# Editing a minibinder against a DUF427 protein

The target is a DUF427 domain-containing protein from a Gammaproteobacteria bacterium, and the sequence may represent just one domain. Its site combines an exposed strand with neighbouring helix and loop residues.

Target sequence: MELTKAVVAQRDKWEYRGQKRPRFAVEPGPEQESVWDYPRPPRIEEEGREVLVRTDDILIVLSKKAIRILETAGAPTIYVPPEDVELPQVGLNRNEYFCEWKGIAQGVVGCNGNEIGWQYVDTFGEYESIKGWYSFYPGRVYCYLGKEMVRAQAGGYYGGWISPEVVGPFKGDPGTEGL

Starting binder, 94 residues: MISFKDAGKIEVSDGDDKIVILVDEDLDADQKAVISNSLRRFIEKHKKAGKIDSEEAKEELKKFIIELLDELGFEPSEEAEEGNTLSFKPKKKH

Predicted complex (target, then binder):
């Protein structure tokens, strides 16, 4: 996608970009990381743990090639390449989502038609490496980093993967109102 | 959640609550960027301010949507609101 003045203006509006934790942020322990330290623009990193995504009956993903994307205030989001997805078990719907950093995503549906994840179908140049890659909502499907089953962010809107090493408060958490 | 659907339909959802925006024109990527980011920031700011009355918050969001679409060159249609659906059409002088 081409980066326009309108998109740049939206990118420029964020107060927190990882340069300073807000006063309400939880102090991380030695083996923890604060989501308020994550940067804007979002950073892409390799995810060294094996990623597994499943329903009660269906294995959807098994991947050792995952990446994670770290953006201020959100738990890491996990992306896997299409070759590690059981493609007959997923499809795309017509819902589009716009991210001023990454681009345009479509909703990913499971066999029952429920939206369980998303796929970036067009990307800005910095995020071209995730074009066609899949991510999934914890809590709608079972998501694992190694042997650890992750938790969903509150409210069901955000797709961050909450594991014990990551501390918030996260976007969408109860009690973030008025902070 | 802010999702863009076919035929100029935008859904703004928060749990079971949903506001539907119908625009009588296809939206381009710039319009989608402005709409998505402005709504996301407004909703986040409203939560930080401790305004959690769902009916009052919903009315403030509807007012904000009207102002936002006005700045993008759209005005409410005749009979513009039914429940949580807001309808818009292009202004004739862009």
């Amino acid at each position: 996608m081409e980066l326009t003045k309108a998109v740049v203006a939206q990118r420029d509006k964020w107060e927190y970009r990882g340069q300073k934790r807000p006063r309400f942020a939880v102090e991380p322990g030695p083996e923890q990381e604060s989501v308020w330290d994550y940067p804007r623009p979002p950073r892409i990193e390799e995810e060294g743990r094996e990623v597994l995504v499943r329903t009660d009956d269906i294995l959807i993903v098994l991947s050792k090639k995952a990446i994670r994307i770290l953006e201020t205030a959100g738990a890491p989001t996990i992306y896997v390449p299409p070759e590690d997805v059981e493609l007959p078990q997923v499809g795309l719907n017509r819902n589009e989502y716009f991210c001023e950093w990454k681009g345009i995503a479509q909703g990913v549906v499971g066999c029952n038609g429920n939206e369980i994840g998303w796929q970036y179908v067009d990307t800005f140049g910095e995020y071209e490496s995730i074009k066609g890659w899949y991510s999934f909502y914890p809590g709608r499907v079972y998501c694992y980093l190694g042997k650890e089953m992750v938790r969903a962010q509150a409210g069901g809107y955000y797709g961050g993967w909450i594991s014990p090493e990551v501390v918030g408060p996260f976007k969408g958490d109860p009690g973030t109102e008025g902070l | 959640m802010i999702s863009f659907k076919d035929a100029g339909k935008i859904e703004v959802s928060d749990g079971d609550d949903k506001i539907v925006i119908l625009v009588d024109e296809d939206l381009d990527a710039d319009q989608k960027a402005v709409i998505s980011n402005s709504l996301r920031r407004f909703i986040e700011k409203h939560k930080k301010a401790g305004k959690i009355d769902s009916e009052e918050a919903k009315e403030e969001l509807k007012k904000f949507i009207i102002e936002l679409l006005d700045e993008l060159g759209f005005e409410p249609s005749e009979e513009a609101e039914e429940g949580n659906t807001l309808s818009f059409k292009p202004k004739k002088k862009h």

The binder's first strand runs alongside target Glu96 and Tyr97, while its first helix lies across target Phe98, Glu100, Gln10 and Trp14. All structures and binding effects here come from prediction, not from laboratory testing. Each step edits the template, meaning the best design so far, and is compared with it.

## Step 1: S36M

S36M appears strongly detrimental to predicted binding. Binder Ser36, in the first helix, hydrogen-bonds to the backbone of target Phe98. With methionine, the complex cannot be modelled with confidence. The longer side chain has no hydroxyl to make that bond and may also crowd the target strand.

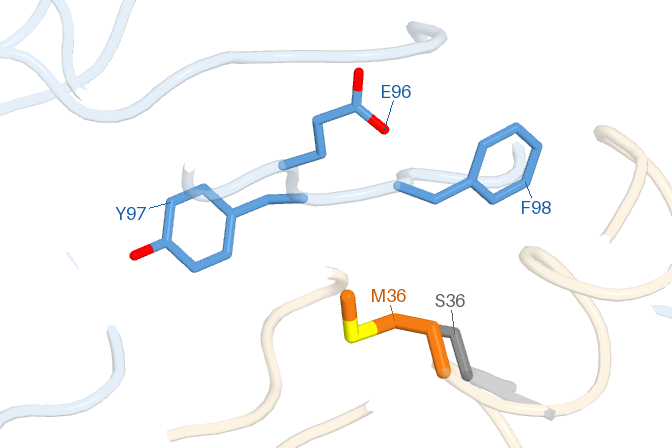
S36M beside target Glu96, Tyr97 and Phe98, with the old side chain gray, the new one orange and target residues blue. Here and below, any dashes link polar atoms that lie close in one sampled model; the description keeps to bonds found in a majority of the models.

## Step 2: S36G

The S36G variant is predicted to bind far less strongly than the template. Glycine makes no lasting target contact, and binder Met1 loses target Tyr137, although binder Ser3 gains target Asn95. Since both larger and smaller replacements fare badly, the serine's hydrogen bond is probably what matters.

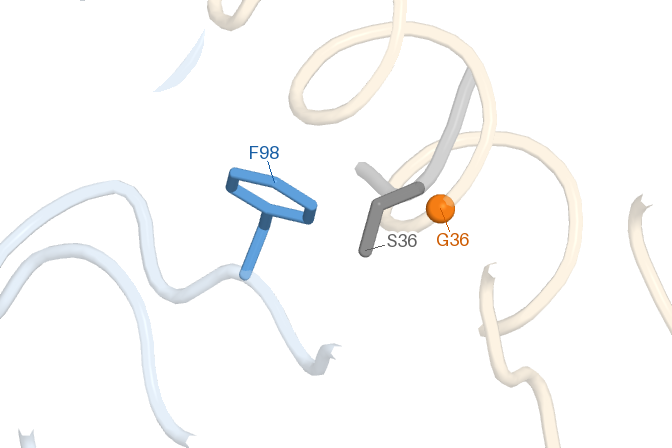
S36G beside target Phe98.

## Step 3: F4M

The thing to know about F4M is that it greatly weakens the modelled interaction. Binder Phe4, in the first strand, forms a backbone hydrogen bond with target Glu96. Methionine could make the same bond, yet no reliable placement emerges. The rigid ring may help hold the strand in position.

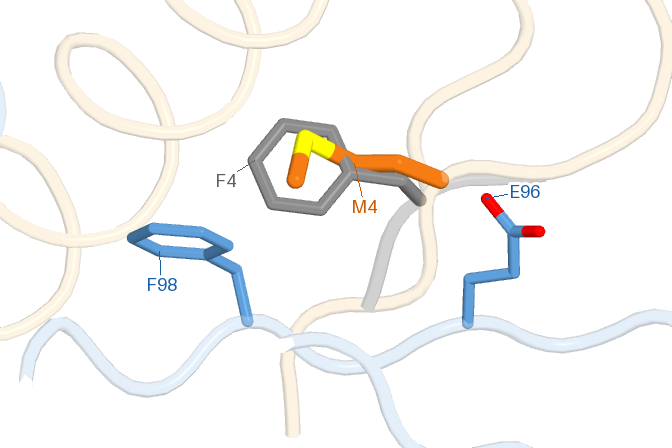
F4M near target Glu96 and Phe98.

## Step 4: V34I and N37M

V34I with N37M brings a probable large impairment in the prediction. In the binder's first helix, Val34 only grazes target Gln10, while Asn37 rests against target Gln10 and Glu100. The variant's binding mode is uncertain. Methionine may suit these polar neighbours poorly, but the two edits cannot be separated.

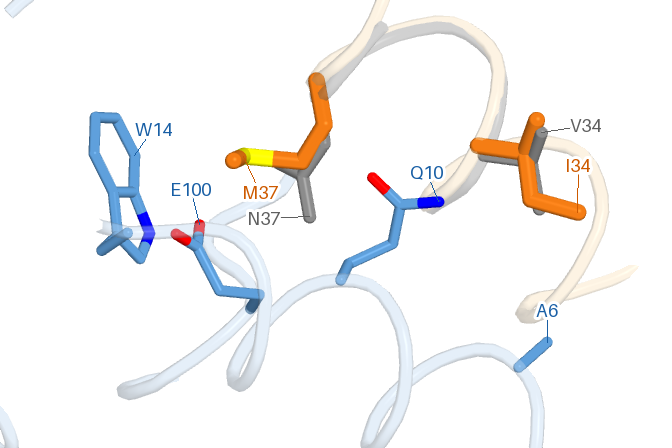
V34I and N37M among target Ala6, Gln10, Trp14 and Glu100.

## Step 5: F4S and I52R

With F4S and I52R, predicted binding suffers severely. The first edit removes the ring from the strand residue paired with target Glu96. The second adds charge in the binder's second helix, where Ile52 has no consistent target contact. No dependable complex results. Step 3 makes the lost ring a plausible cause, though arginine could also disturb the fold.

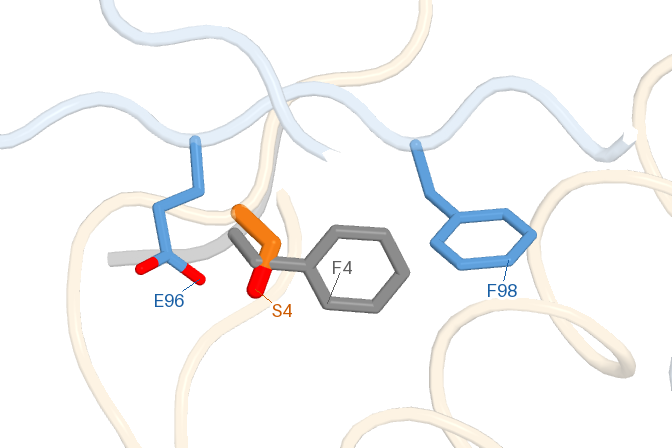
F4S near target Glu96 and Phe98, with the variant laid onto the earlier design's pose.

## Step 6: K48G

Carrying K48G, the modelled complex appears more stable than the template. Binder Lys48, in the loop after the first helix, only brushes target Thr176 and Glu177. Glycine makes backbone hydrogen bonds with target Gly175, Thr176 and Glu177, and binder Ala49 now leans on that glutamate. Removing the side chain plausibly lets the backbones approach in this arrangement. K48G joins the template.

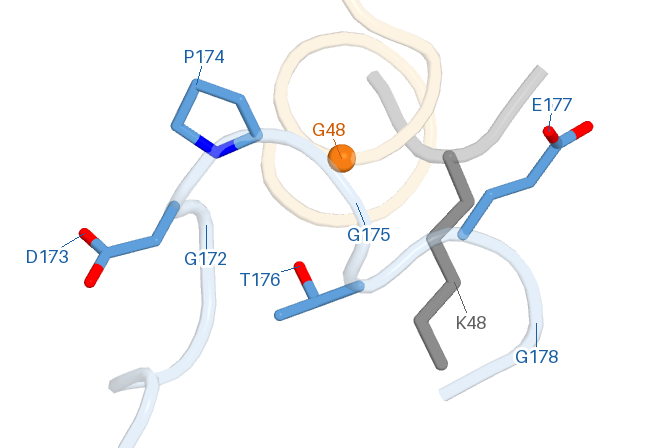
K48G beside the target stretch from Gly172 to Gly178.

## Step 7: N37I

N37I appears very harmful to predicted binding. In this template, binder Asn37 touches target Gln10 and hydrogen-bonds to target Glu100. Isoleucine contacts both and adds target Phe98, but cannot make the hydrogen bond. Binder Ser36 also loses its bond to the Phe98 backbone, while binder Lys47 and Gly48 lose target Gly172 and Gly175, respectively. Extra hydrophobic contact seems a poor trade for a polar amide here.

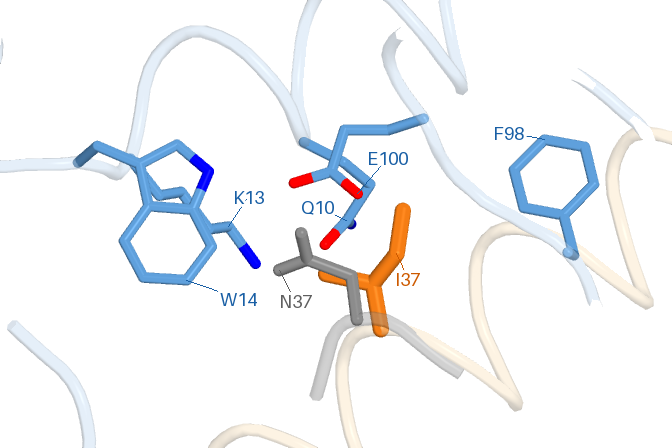
N37I among target Gln10, Lys13, Trp14, Phe98 and Glu100.

## Step 8: I43G and K47P

The variant with I43G and K47P is expected to bind more strongly than the template. Binder Ile43, late in the first helix, has no persistent target contact, and glycine there just skims target Glu177 and Leu179. In the loop, binder Lys47 hydrogen-bonds to target Tyr158 and touches Gly172, whereas proline sits against target Phe24.

The binder shifts. Its Lys5 gains packing with target Asn95, its Val34 settles against target Gln10, and its Asn37 bonds to the Gln10 backbone. Meanwhile, binder Glu44, Gly48 and Ala49 lose contacts with target Lys171, Thr176 and Glu177, respectively. Better seating of the helix may outweigh these losses, but neither edit can be credited alone. Both are carried forward.

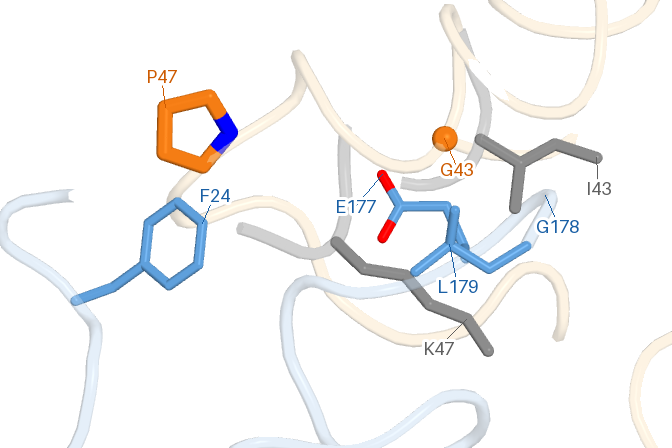
I43G and K47P near target Phe24, Glu177 and Leu179, with the old binder laid onto the new pose.

## Step 9: A33M

A33M strengthens the predicted interaction. Binder Ala33, in the first helix, reaches only target Phe98. Methionine keeps that contact and extends to target Val7, Cys99, Gly103 and Phe124. Its flexible, nonpolar chain apparently fills a hydrophobic pocket that alanine leaves largely empty. Although binder Pro47 loses target Phe24, A33M enters the template.

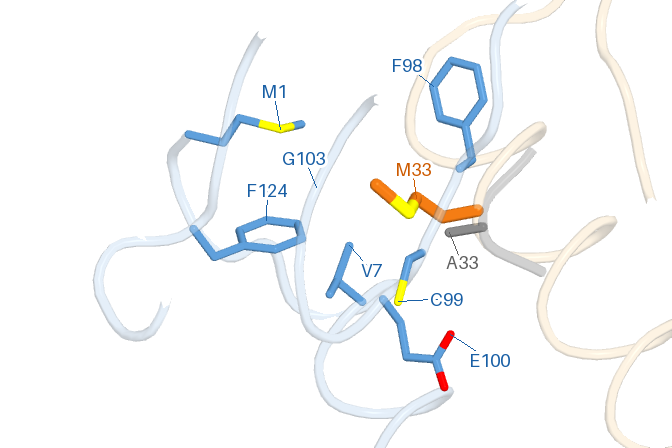
A33M among target Val7, Phe98, Cys99, Gly103 and Phe124.

## Step 10: G48Y

G48Y on the target is a probable wash, as modelled. By now, binder Gly48 has only marginal contact with target Thr176 and Glu177, and tyrosine finds no regular partner. Glycine's advantage in step 6 seems to have depended on the earlier pose. The template keeps Gly48.

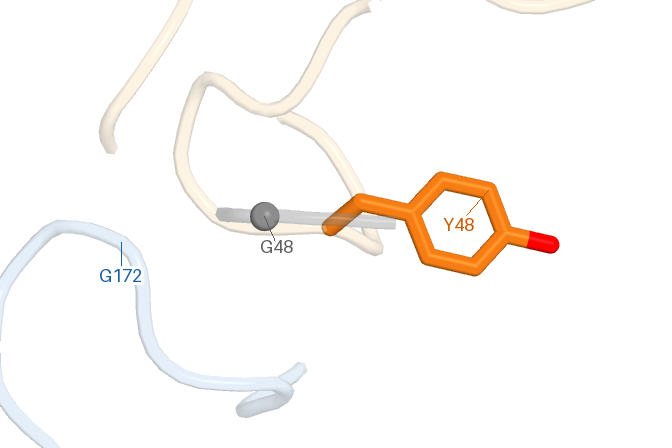
G48Y near target Gly172.

## Step 11: K32Y

On the matter of K32Y, predicted binding suffers badly. Binder Lys32, in the first helix, forms a salt bridge with target Glu96 and lies against target Phe98. With tyrosine, the binder has no trustworthy placement. An aromatic ring might seem a good partner for Phe98, but it sacrifices the charge pairing and may be too wide.

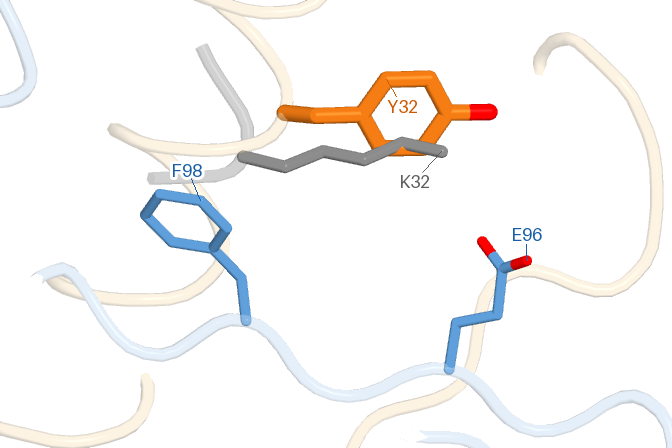
K32Y beside target Glu96 and Phe98.

## Step 12: V34T

Carrying V34T, the modelled complex appears about as stable as the template. Binder Val34 and its threonine replacement both rest on target Gln10. The two have similar branched shapes, suggesting that this contact tolerates added polarity. Valine stays.

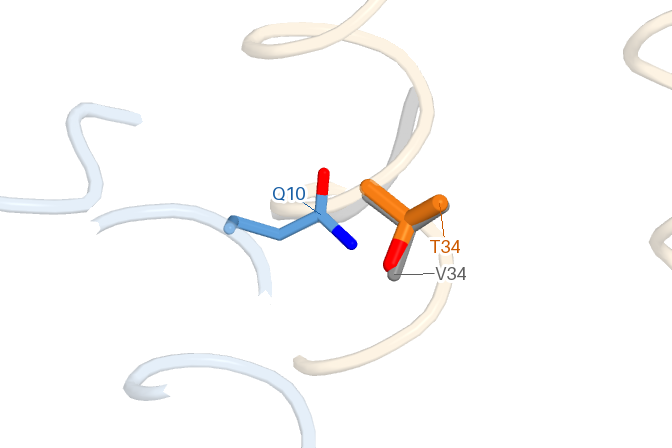
V34T beside target Gln10.

## Step 13: D30R and P47Y

Together, D30R and P47Y appear highly detrimental to predicted binding. Binder Asp30, early in the first helix, hydrogen-bonds to target Thr4 and nestles against Thr4 and Ala6. Binder Pro47 now touches target Glu177. The variant gives no convincing complex. Swapping a short acid for a long base is a likely cause, but this step cannot clear the tyrosine.

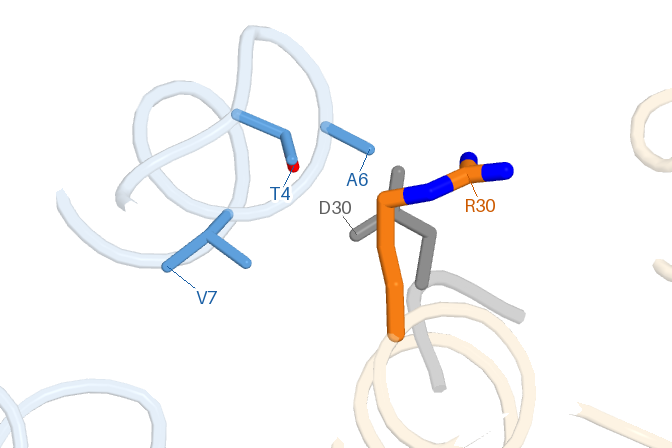
D30R near target Thr4, Ala6 and Val7.

## Step 14: F4L

The F4L variant is predicted to bind much less strongly than the template. Binder Phe4 now packs against target Glu96 and Phe98, besides making its backbone bond. Leucine preserves the bond and the Phe98 contact but loses the packing on Glu96. That visible change is small for so large a drop. Still, with methionine also faring badly, the flat ring seems to matter beyond hydrophobicity alone.

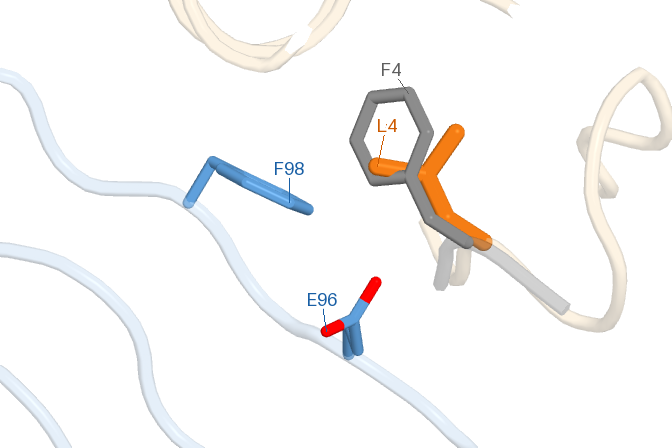
F4L beside target Glu96 and Phe98.

## Step 15: P47L

P47L leaves the predicted interaction essentially unchanged. Binder Pro47 contacts target Glu177, while leucine reaches target Trp36 and Lys171 instead. This loop position appears able to exchange partners without much gain or cost, so the template retains proline.

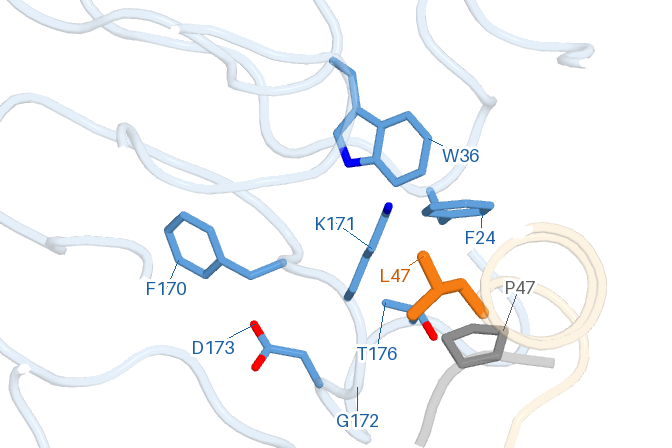
P47L near target Phe24, Trp36, Lys171 and Thr176.

## Step 16: D30H

D30H on the target gives a probable severe impairment in the prediction. Histidine replaces the binder aspartate that bonds to target Thr4 and touches Ala6, and the binding mode becomes uncertain. This single edit shows that position 30 is sensitive by itself. A compact, negatively charged hydrogen-bond acceptor likely fits this end of the target helix better than a ring does.

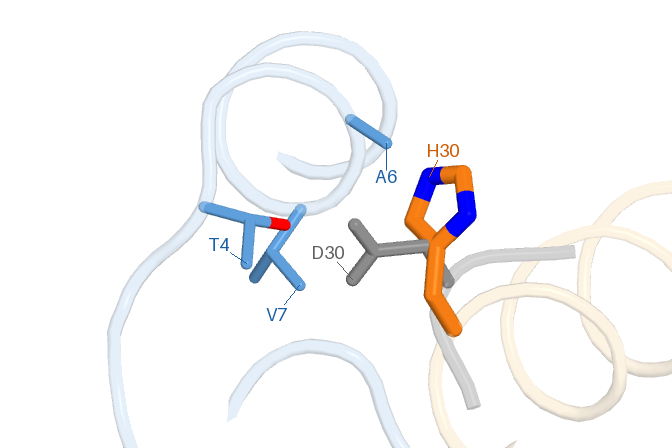
D30H near target Thr4, Ala6 and Val7.

## Step 17: D30K and K32Y

With D30K and K32Y, predicted binding suffers heavily. The binder gives up both the aspartate that bonds to target Thr4 and the lysine that pairs with target Glu96, and no credible pose remains. K32Y is already damaging alone, so the share due to D30K is unknown.

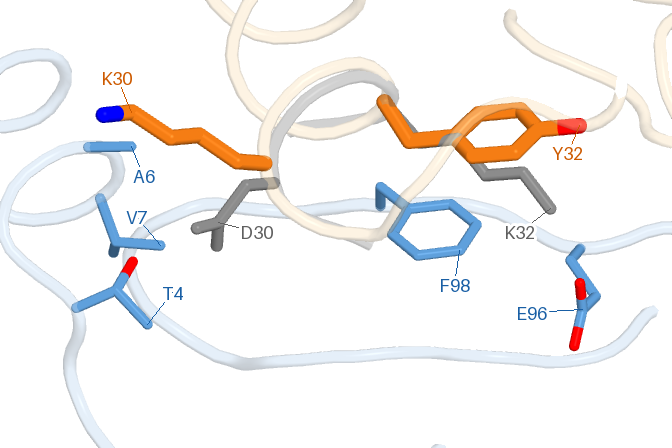
D30K and K32Y near target Thr4, Ala6, Glu96 and Phe98, with the variant laid onto the earlier design's pose.

## The resulting design

The best design is the template from step 9, carrying A33M, I43G, K47P and K48G. It is predicted to bind far better than the starting binder, with a confidently modelled interface.

Final sequence: MISFKDAGKIEVSDGDDKIVILVDEDLDADQKMVISNSLRRFGEKHPGAGKIDSEEAKEELKKFIIELLDELGFEPSEEAEEGNTLSFKPKKKH

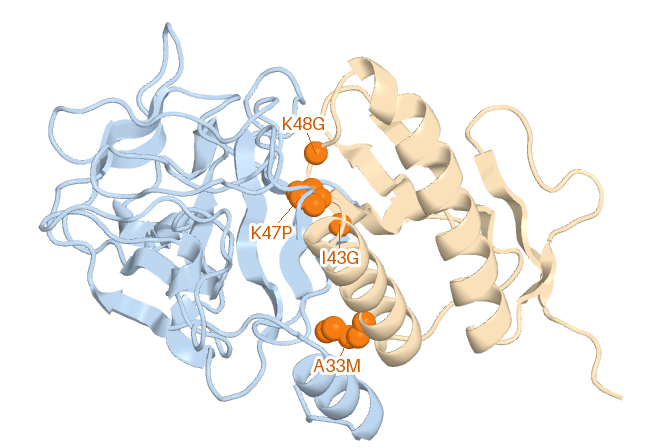
The whole final complex, with the target pale blue, the binder pale orange and side chains that differ from the start as orange spheres.

## What this target wants

The predictions favor a binder that grips the target's Glu96 to Glu100 stretch with both a strand and a helix. On the binder, they favor aromatic Phe4 beside target Glu96 and Phe98, positive Lys32 opposite Glu96, and the small Ser36 hydroxyl at the Phe98 backbone. They also favor the Asn37 amide between target Gln10 and Glu100, and acidic Asp30 at target Thr4. Binder position 33 benefits from a long nonpolar side chain reaching toward target Val7 and Phe124.

Around this core, binder Met1 contacts target tyrosines, and salt bridges join binder Asp6, Arg40 and Glu44 to target Arg94, Glu100 and Arg40, respectively. No step tests these binder residues. Binder positions 34, 47 and 48 tolerate some variation in the final pose, and Gly43 is supported only together with Pro47.

The predictions argue against replacing the ring at binder position 4, or trading the polar groups at 30, 32, 36 and 37 for bulk or hydrophobicity. Added nonpolar surface is favored where a pocket has room for it and no hydrogen bond or salt bridge is sacrificed.